Q: Which surface of the target does this antibody Fv cover?

A: It lies across the β-strands of bacterial small ribosomal subunit protein bS6, where hydrophobic side chains sit among charged ones. All the structures and binding outcomes here come from computation, not experiment.

Q: Here are the sequences, each chain numbered sequentially rather than by an antibody convention.

Target: MRNYEIMFIVRPTLGEDEVKKVVKDFSDIITKNGGKVTKEENMGQRELAYEIKDFKSGYYFVFEVEAKDNKAIKEFDRLALINNDIVRHLITKVEE

Starting design: VH: DVQLQESGPSLVKPSQTLSLTCSVTGDSISRKRWSWIRKFPGNRLEYMGFVNAFGLTNYNPSLKSRISITRDTSKNQYYLDLNSVTTEDTATYYCANKTLKYWGQGTLVTVSA VL: DIVLTQSPATLSVTPGNSVSLSCRASQSVNNRLHWYQQKSHESPRLLIKYASQLVSGIPSRFSGSGSGTDFTLSINSVETEDFGMYFCQQSKGTLPTFGGGTKLEIK

The predicted pose of the binder on its target:
């Protein structure tokens, strides 16, 4: 089993329901690709260290993910890169 | 193999800032979550906050803007600053890892005039 | 935040007898409930993780059960080294929280 943490930032111009849908869609990407989201952390709205895609802030989320391989992580990465609602994301492998 | 050790003053005056250091050996702090917890007289445990693998912090709302957790990855240390302390902040302070399995030995900080 | 209520506050027991300690959560924590022992002048010691998983090196007389909101730590045939404080802790919410503790003392 491999453990990952994923941070991602949702654009600040979305409403609460739209943000929840984005978070759910990306959670579903993990589960549909053989992963399990074991924890979902809402880190709130925070300022970015610098302006990204003309945004100065965003809604920060962290997923804790458990998977037997990297399929879910690769698909998350691919879709996050092309999604206009994702300002930035980072993925790290975590030792238990 | 992960070991944590708290260091800092044992006596702090009211209205001052309580500052503690957690030194971590056996692992790098830059890729994991690190916590501060305190135990009050009377055996009540309070989770104070964390800094995670991405450098993001989250704090207990009861501590609001008084708390700051920072880190220095080059020294493999992370820090607690608690501003404007009162005698109610007298407690044993612990640092701990993400799963709260590895704890430092704890350091008693007394807030007294 | 998620409030954990532990009962009883104090539990007196004669060594050799078995006990159960209760932890109730204000909302479901699924299986993300953990149990700790803390003796005087020591750091907390993790006993049970994820409701029922015995931590390596912890005696098999300790066991955990429950899910959702109601959890139990059981100690079969209490030994003299078992006296001390016991805390539950949840890891479901954004921040962990602890129960108020149960003191296990000699009867």
């Amino acid at each position: 089993m491999r453990n990952y943490e994923i941070m991602f930032i949702v654009r600040p111009t979305l409403g609460e329901d739209e943000v929840k849908k984005v978070v759910k869609d990306f959670s579903d990407i993990i589960t549909k690709n053989g992963g399990k989201v074991t924890k979902e952390e809402n880190m709130g709205q925070r300022e970015l260290a610098y302006e990204i895609k003309d945004f100065k802030s965003g809604y920060y989320f962290v997923f804790e993910v458990e998977a037997k391989d990297n399929k879910a992580i690769k698909e998350f990465d691919r879709l996050a890169l092309i999604n206009n609602d994702i300002v930035r994301h980072l993925i790290t492998k975590v030792e238990e | 193999d992960v070991q944590l050790q708290e260091s800092g003053p044992s006596l702090v005056k009211p209205s001052q800032t309580l500052s503690l250091t957690c030194s971590v050996t056996g692992d790098s702090i830059s890729r994991k979550r690190w916590s501060w917890i305190r135990k009050f007289p009377g055996n009540r445990l309070e989770y104070m906050g964390f800094v995670n693998a991405f450098g993001l912090t989250n704090y207990n709302p009861s501590l609001k803007s008084r708390i700051s957790i920072t880190r220095d990855t080059s020294k493999n240390q992370y820090y607690l600053d608690l501003n404007s302390v009162t005698t109610e902040d007298t407690a044993t302070y612990y640092c701990a890892n993400k799963t709260l399995k590895y704890w430092g030995q704890g350091t008693l900080v007394t807030v007294s005039a | 935040d998620i409030v954990l209520t532990q009962s009883p506050a104090t539990l007196s027991v004669t060594p050799g007898n078995s006990v159960s300690l209760s932890c109730r959560a204000s909302q479901s924590v699924n299986n993300r409930l953990h149990w700790y022992q803390q003796k005087s002048h020591e750091s907390p010691r993790l006993l049970i993780k994820y409701a029922s998983q015995l931590v390596s090196g912890i005696p098999s007389r300790f066991s955990g059960s429950g899910s959702g909101t109601d959890f139990t730590l059981s100690i079969n045939s209490v030994e003299t080294e078992d006296f001390g404080m016991y805390f539950c802790q949840q890891s479901k919410g954004t921040l962990p929280t602890f129960g108020g503790g149960t003191k296990l003392e000699i009867k």

What does light-chain R32→D do?

A: This CDR-L1 arginine forms a salt bridge with target E64, hydrogen-bonds to the T38 backbone and rests against the similarly charged K39. Predicted binding is essentially unchanged, so the starting design remains the running best. Aspartate makes no lasting contact; relief from repulsion may offset the lost bonds.

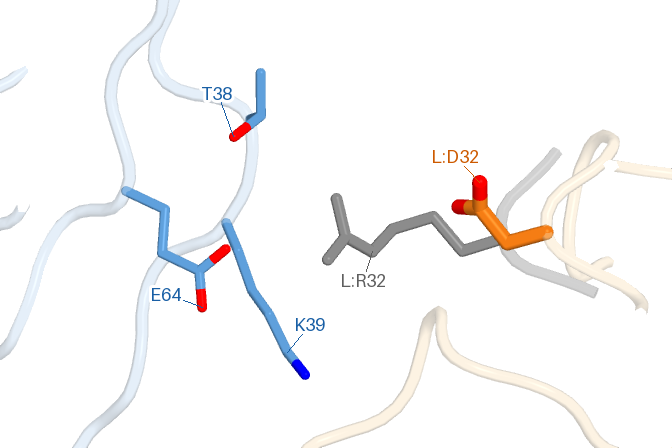
Light-chain R32→D near target T38, K39 and E64, with the old side chain gray, the new one orange and target residues blue. Throughout, dashed lines are the polar contacts of just the one model drawn; the text goes by what most predictions agree on, which may be fewer bonds.

Q: What about heavy-chain L56→R/K98→H with light-chain R32→W/G93→D?

A: Heavy-chain L56 touches target Y60, and heavy-chain K98 pairs with target E5 and E64. Light-chain R32 also pairs with E64, while the light-chain G93 backbone bonds to target K39. This design ranks far lower and is dropped. Its placement is uncertain, though removing positive charges beside the glutamates plausibly contributes.

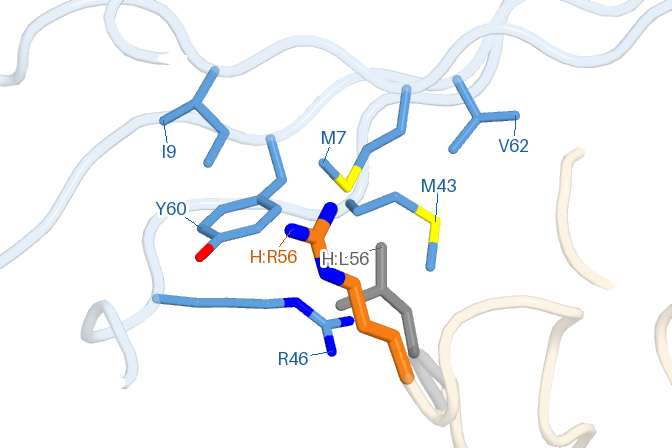
Heavy-chain L56→R, overlaid on the earlier pose, near target M7, R46 and Y60.

Q: And heavy-chain L56→F alone?

A: The leucine, in CDR-H2, contacts only target Y60. Predicted binding is improved, making this the running best. Phenylalanine reaches target R46, E47, L48 and Y60, and its broad ring probably covers that patch better. The pose also shifts: heavy-chain R31 and K32 engage target T92 and heavy-chain N52 meets target M7, while heavy-chain F54 leaves target E5 and I6.

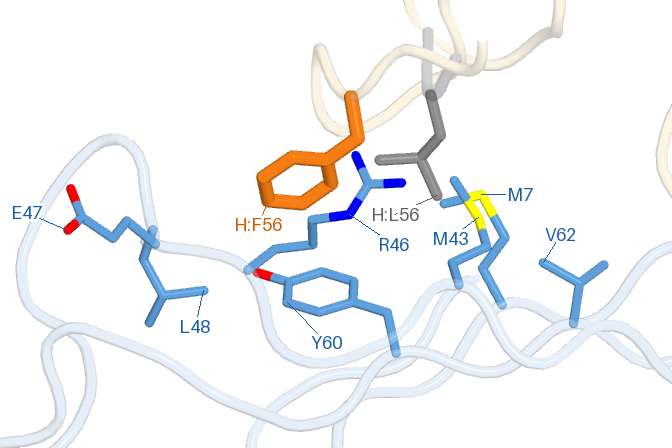
Heavy-chain L56→F beside target R46, E47, L48 and Y60.

Q: What happens on adding heavy-chain N52→D?

A: This CDR-H2 asparagine lies against target M7. The design ranks higher and becomes the running best. Aspartate keeps M7 and both touches and hydrogen-bonds to target Y60, probably because a carboxylate is a good acceptor for a tyrosine hydroxyl. Heavy-chain A53 and F56 gain target M7 and I9 respectively, and the light-chain K92 backbone bonds to target K39.

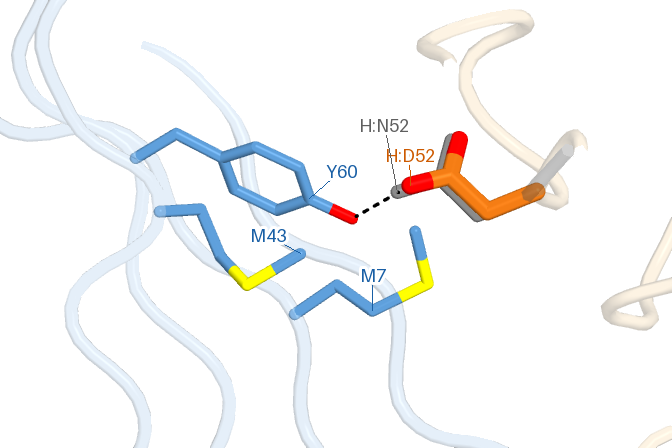
Heavy-chain N52→D with target M7, M43 and Y60.

Q: How does heavy-chain A53→Y fare?

A: The alanine, also in CDR-H2, sits on target M7. Predicted binding is reduced, so alanine stays. Tyrosine adds contacts with target L90 and T92, but heavy-chain K98 loses its salt bridges to target E5 and E64. Accommodating the ring seems to disturb the fit elsewhere.

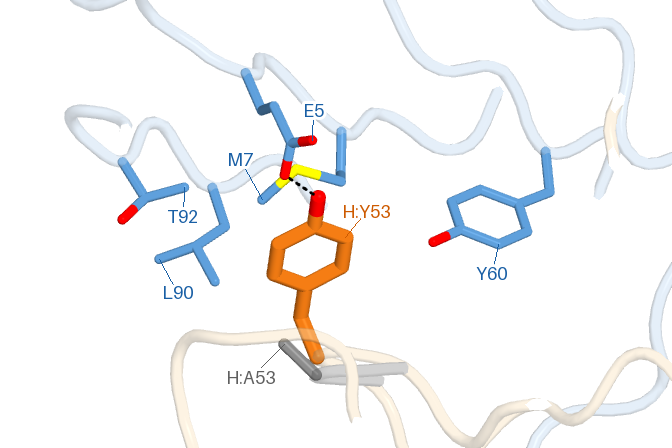
Heavy-chain A53→Y near target M7, L90 and T92.

Q: What of heavy-chain F56→E/K101→N with light-chain R32→D/K49→N?

A: Heavy-chain F56 now contacts target I9, R46 and Y60, and light-chain R32 engages target T38, K39 and E64. Both lysines only graze target E96. This is expected to be a much weaker binder and is set aside. No reliable pose emerges. Putting a charge in place of the ring may be costly, but the mutations' effects cannot be separated.

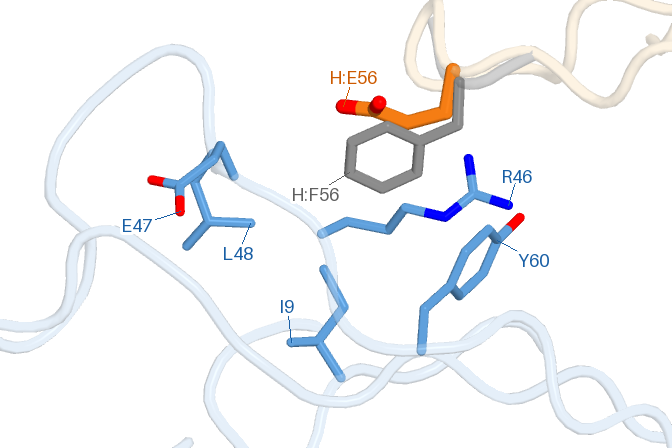
Heavy-chain F56→E, overlaid on the earlier pose, near target I9, R46 and Y60.

Q: And heavy-chain D52→E?

A: The aspartate touches target M7 and Y60 and hydrogen-bonds to the latter. The design ranks lower, so aspartate is retained. Glutamate preserves the charge and the Y60 interactions but loses M7, and new contacts elsewhere with target L90 and E96 do not compensate. The shorter side chain probably fits this spot better.

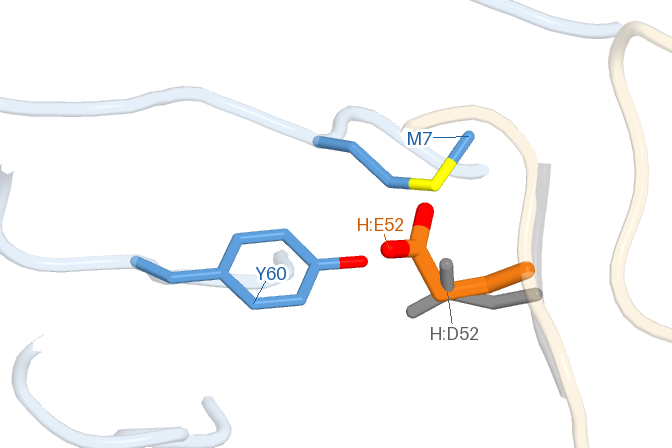
Heavy-chain D52→E beside target M7 and Y60.

Q: What comes of heavy-chain N58→G with light-chain N30→K/K92→A/G93→A?

A: Heavy-chain N58 hydrogen-bonds to target R46, and light-chain N30 has no stable partner. In CDR-L3, light-chain K92 and G93 bond to target K39 through their backbones. Predicted binding is improved, and all four mutations enter the running best.

Heavy-chain G58 and light-chain K30 make no persistent contact. Light-chain A92 only brushes target K39, light-chain A93 keeps its backbone bond, and light-chain T94 gains contact with target E41. Removing a lysine near K39 might help, but no single mutation can be credited.

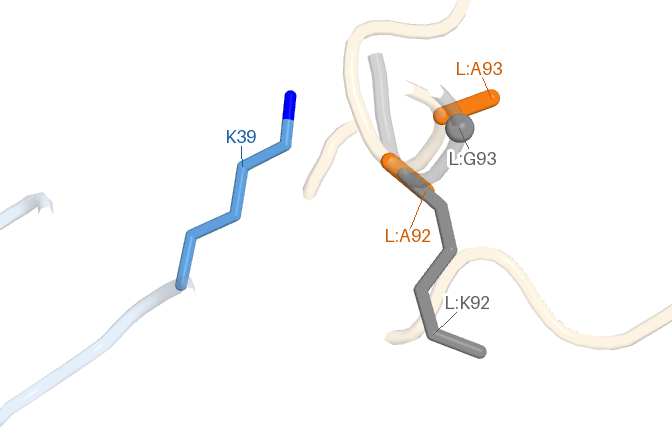
Light-chain K92→A/G93→A beside target K39.

Q: What does heavy-chain A53→Y do in this background?

A: The alanine still rests on target M7. The mutant is expected to be a weaker binder and is not kept. Tyrosine touches target M7 and L90, and light-chain K49 pairs with target E96. However, heavy-chain R31 and K32 lose target T92, and heavy-chain D52 loses M7. The losses differ from before, but both cases suggest that bulk here displaces other contacts.

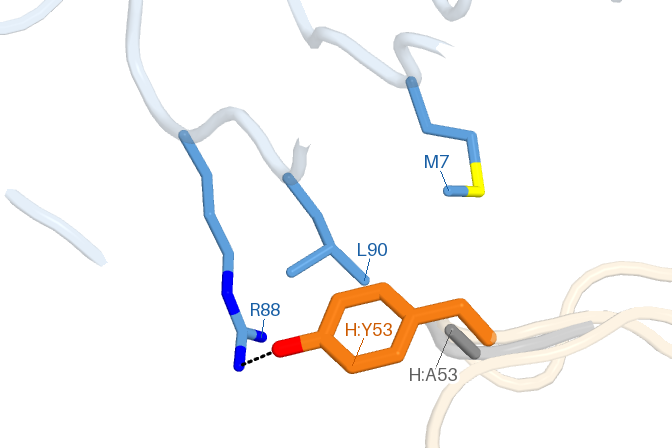
Heavy-chain A53→Y with target M7, R88 and L90.

Q: How about heavy-chain F56→V?

A: The ring spans target I9, R46 and Y60. Predicted binding is reduced, and phenylalanine stays. Valine holds R46 and Y60 but misses I9, while light-chain T94 loses contact with target M43. Hydrophobicity alone appears insufficient without the ring's reach.

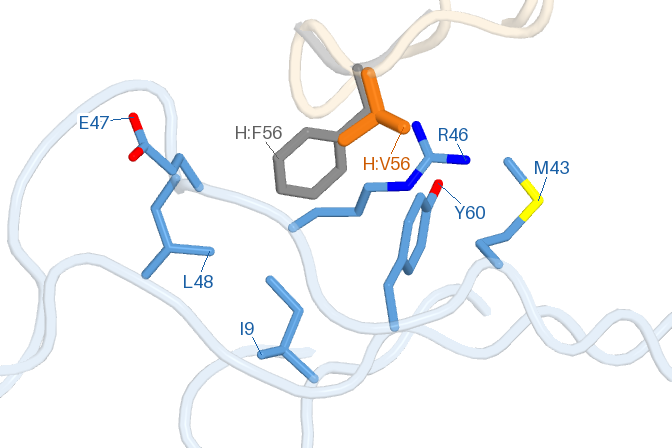
Heavy-chain F56→V near target I9, R46 and Y60.

Q: And heavy-chain K32→R?

A: This CDR-H1 lysine leans on target T92. The design ranks about level with the running best, which stands. Arginine hydrogen-bonds to the target K93 backbone, while heavy-chain R31 loses its bond to T92, possibly an even exchange.

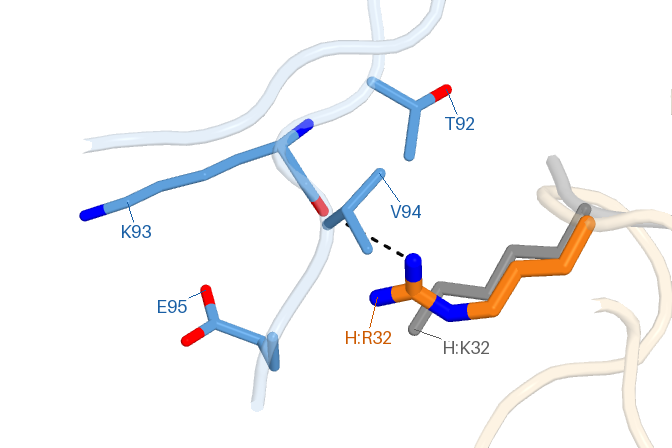
Heavy-chain K32→R beside target T92 and K93.

Q: What about heavy-chain K32→S?

A: The lysine's partner is again target T92. Predicted binding is effectively unchanged, and lysine is kept. Serine finds no regular partner and the heavy-chain R31 bond disappears, while light-chain K49 gains a salt bridge to target E96. The T92 contacts look either minor or replaceable.

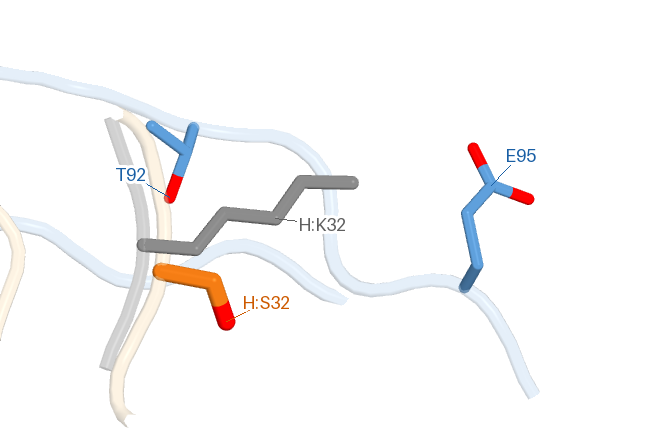
Heavy-chain K32→S near target T92 and E95.

Q: How does heavy-chain R33→K/D52→R/F56→S/T99→D turn out?

A: Heavy-chain R33 forms a salt bridge with target E41, heavy-chain D52 and F56 together cover target M7, I9, R46 and Y60, and heavy-chain T99 skims target V94. Predicted binding is greatly reduced, leaving the running best in place. The pose is too uncertain to assign contacts, but changing both heavy-chain 52 and 56, each sensitive alone, is a likely contributor.

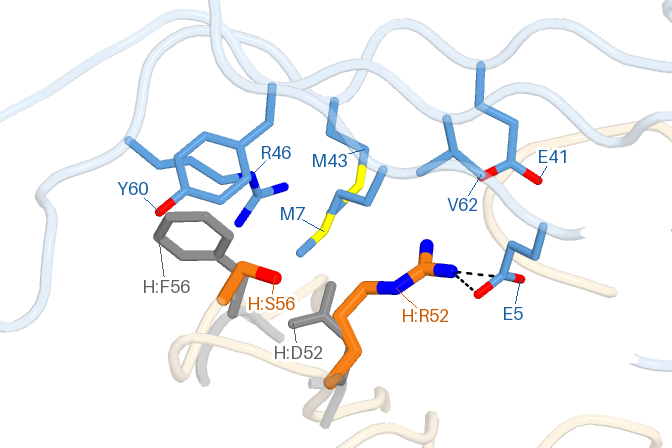
Heavy-chain D52→R/F56→S with target M7, R46 and Y60.

Q: And heavy-chain I29→V/R31→I/F56→L with light-chain A92→S?

A: Heavy-chain I29 has no consistent target contact, the heavy-chain R31 backbone bonds to target T92, and heavy-chain F56 covers target I9, R46 and Y60. Light-chain A92 grazes target K39. The design ranks far lower and is discarded.

Heavy-chain L56 misses I9, heavy-chain I31 only brushes target L90 and T92, and heavy-chain K32 loses T92. Contacts at the other two mutated positions stay as they were. Losing the ring probably matters, though it may not explain the whole drop.

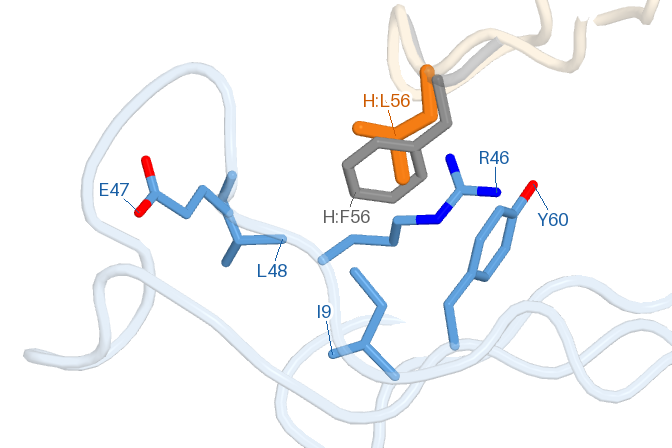
Heavy-chain F56→L beside target I9, R46 and Y60.

Q: What does light-chain A93→V do?

A: The alanine hydrogen-bonds to target K39 through its backbone. The mutant is expected to bind about as well, and the running best stands. Valine keeps the bond, as glycine did, suggesting that the side chain is secondary. Elsewhere, light-chain K49 pairs with target E96 and heavy-chain K32 leaves target T92.

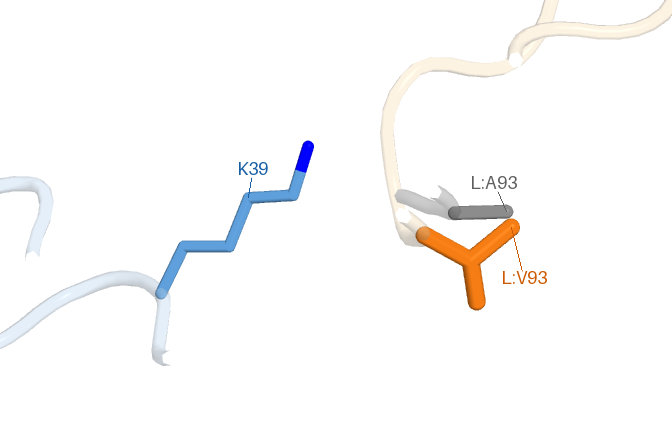
Light-chain A93→V next to target K39.

Q: And heavy-chain R31→S?

A: This CDR-H1 arginine uses its backbone to bond to target T92. Predicted binding is about the same, so the mutation is not carried forward. Serine makes only glancing contact with T92, and heavy-chain K32 loses its hold there, again suggesting that this edge contributes little.

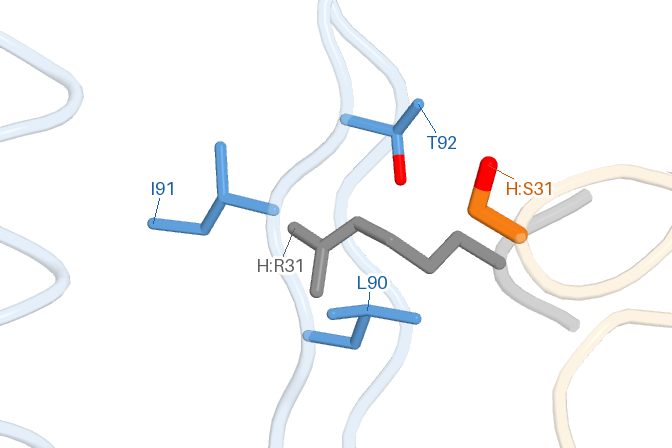
Heavy-chain R31→S near target L90, I91 and T92.

Q: What about heavy-chain R31→E/A53→Y/F54→Y with light-chain R32→S?

A: Heavy-chain R31 bonds to target T92, heavy-chain A53 touches target M7, and heavy-chain F54 nestles among target M7, I9, Y60, R88, H89 and L90. Light-chain R32 engages target T38, K39 and E64. A much weaker binder is expected, and the design is dropped. It cannot be placed reliably. Tyrosine at heavy-chain 53 is unfavorable alone, but the other mutations' share is unknown.

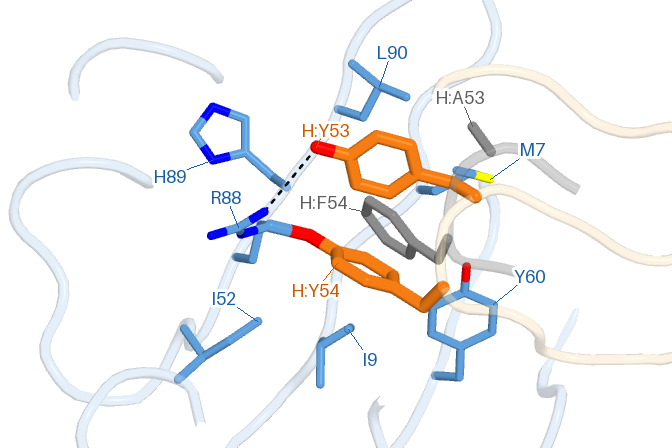
Heavy-chain A53→Y/F54→Y among target M7, I9, Y60, R88, H89 and L90.

Q: How does heavy-chain K32→H/F50→L/F54→Y with light-chain A93→S fare?

A: Heavy-chain K32 and F50 touch target T92 and M43 respectively, heavy-chain F54 fills the patch around target M7 and I9, and light-chain A93 bonds to target K39. This ranks far below the running best and is not adopted.

Heavy-chain L50 loses M43, and heavy-chain H32 scarcely reaches T92. Heavy-chain Y54 stays in its patch and hydrogen-bonds to the backbone of target H89 and L90, while light-chain S93 keeps its bond. Heavy-chain R33 gains a salt bridge to target E5, but heavy-chain R31, D52 and K98 each lose a contact. Uncovering M43 or burying a hydroxyl could outweigh the new bonds, though neither is isolated.

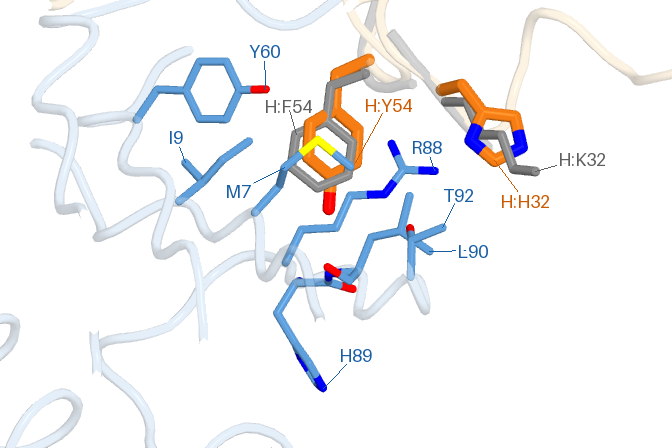
Heavy-chain K32→H/F54→Y with target M7, Y60, H89, L90 and T92.

Q: Which design is best overall?

A: The one carrying heavy-chain N52→D/L56→F/N58→G and light-chain N30→K/K92→A/G93→A. It ranks far higher than the start, and its interface is predicted with confidence.

Final design: VH: DVQLQESGPSLVKPSQTLSLTCSVTGDSISRKRWSWIRKFPGNRLEYMGFVDAFGFTGYNPSLKSRISITRDTSKNQYYLDLNSVTTEDTATYYCANKTLKYWGQGTLVTVSA VL: DIVLTQSPATLSVTPGNSVSLSCRASQSVKNRLHWYQQKSHESPRLLIKYASQLVSGIPSRFSGSGSGTDFTLSINSVETEDFGMYFCQQSAATLPTFGGGTKLEIK

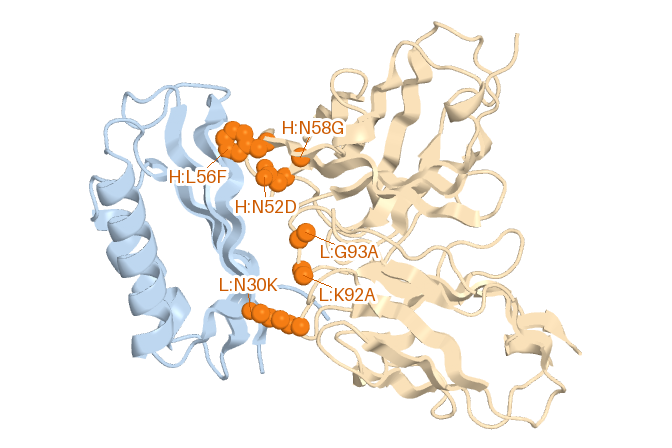
The whole final complex, with the target pale blue, the binder pale orange and side chains that differ from the start as orange spheres.

Q: What does this target want from a binder?

A: The predictions favor a closely fitted CDR-H2 over target M7, I9 and Y60. The clearest preferences are an aromatic ring at heavy-chain 56, a short hydrogen-bond acceptor, aspartate, at heavy-chain 52, and a small residue at heavy-chain 53. Heavy-chain F50 covers target M43 and heavy-chain F54 fills the patch reaching target L90, although both are changed only alongside other mutations.

Around that core, the favored design pairs heavy-chain R33 with target E41 and heavy-chain K98 with target E5 and E64. Backbone bonds link heavy-chain T57 to target R46, and light-chain S91 and A93 to target K39. Heavy-chain 31 and 32 and light-chain 32 and 93 tolerate the single mutations tried.

On the heavy chain, the predictions argue against shrinking position 56, lengthening 52 or putting a bulky ring at 53, where added contacts come at the expense of others.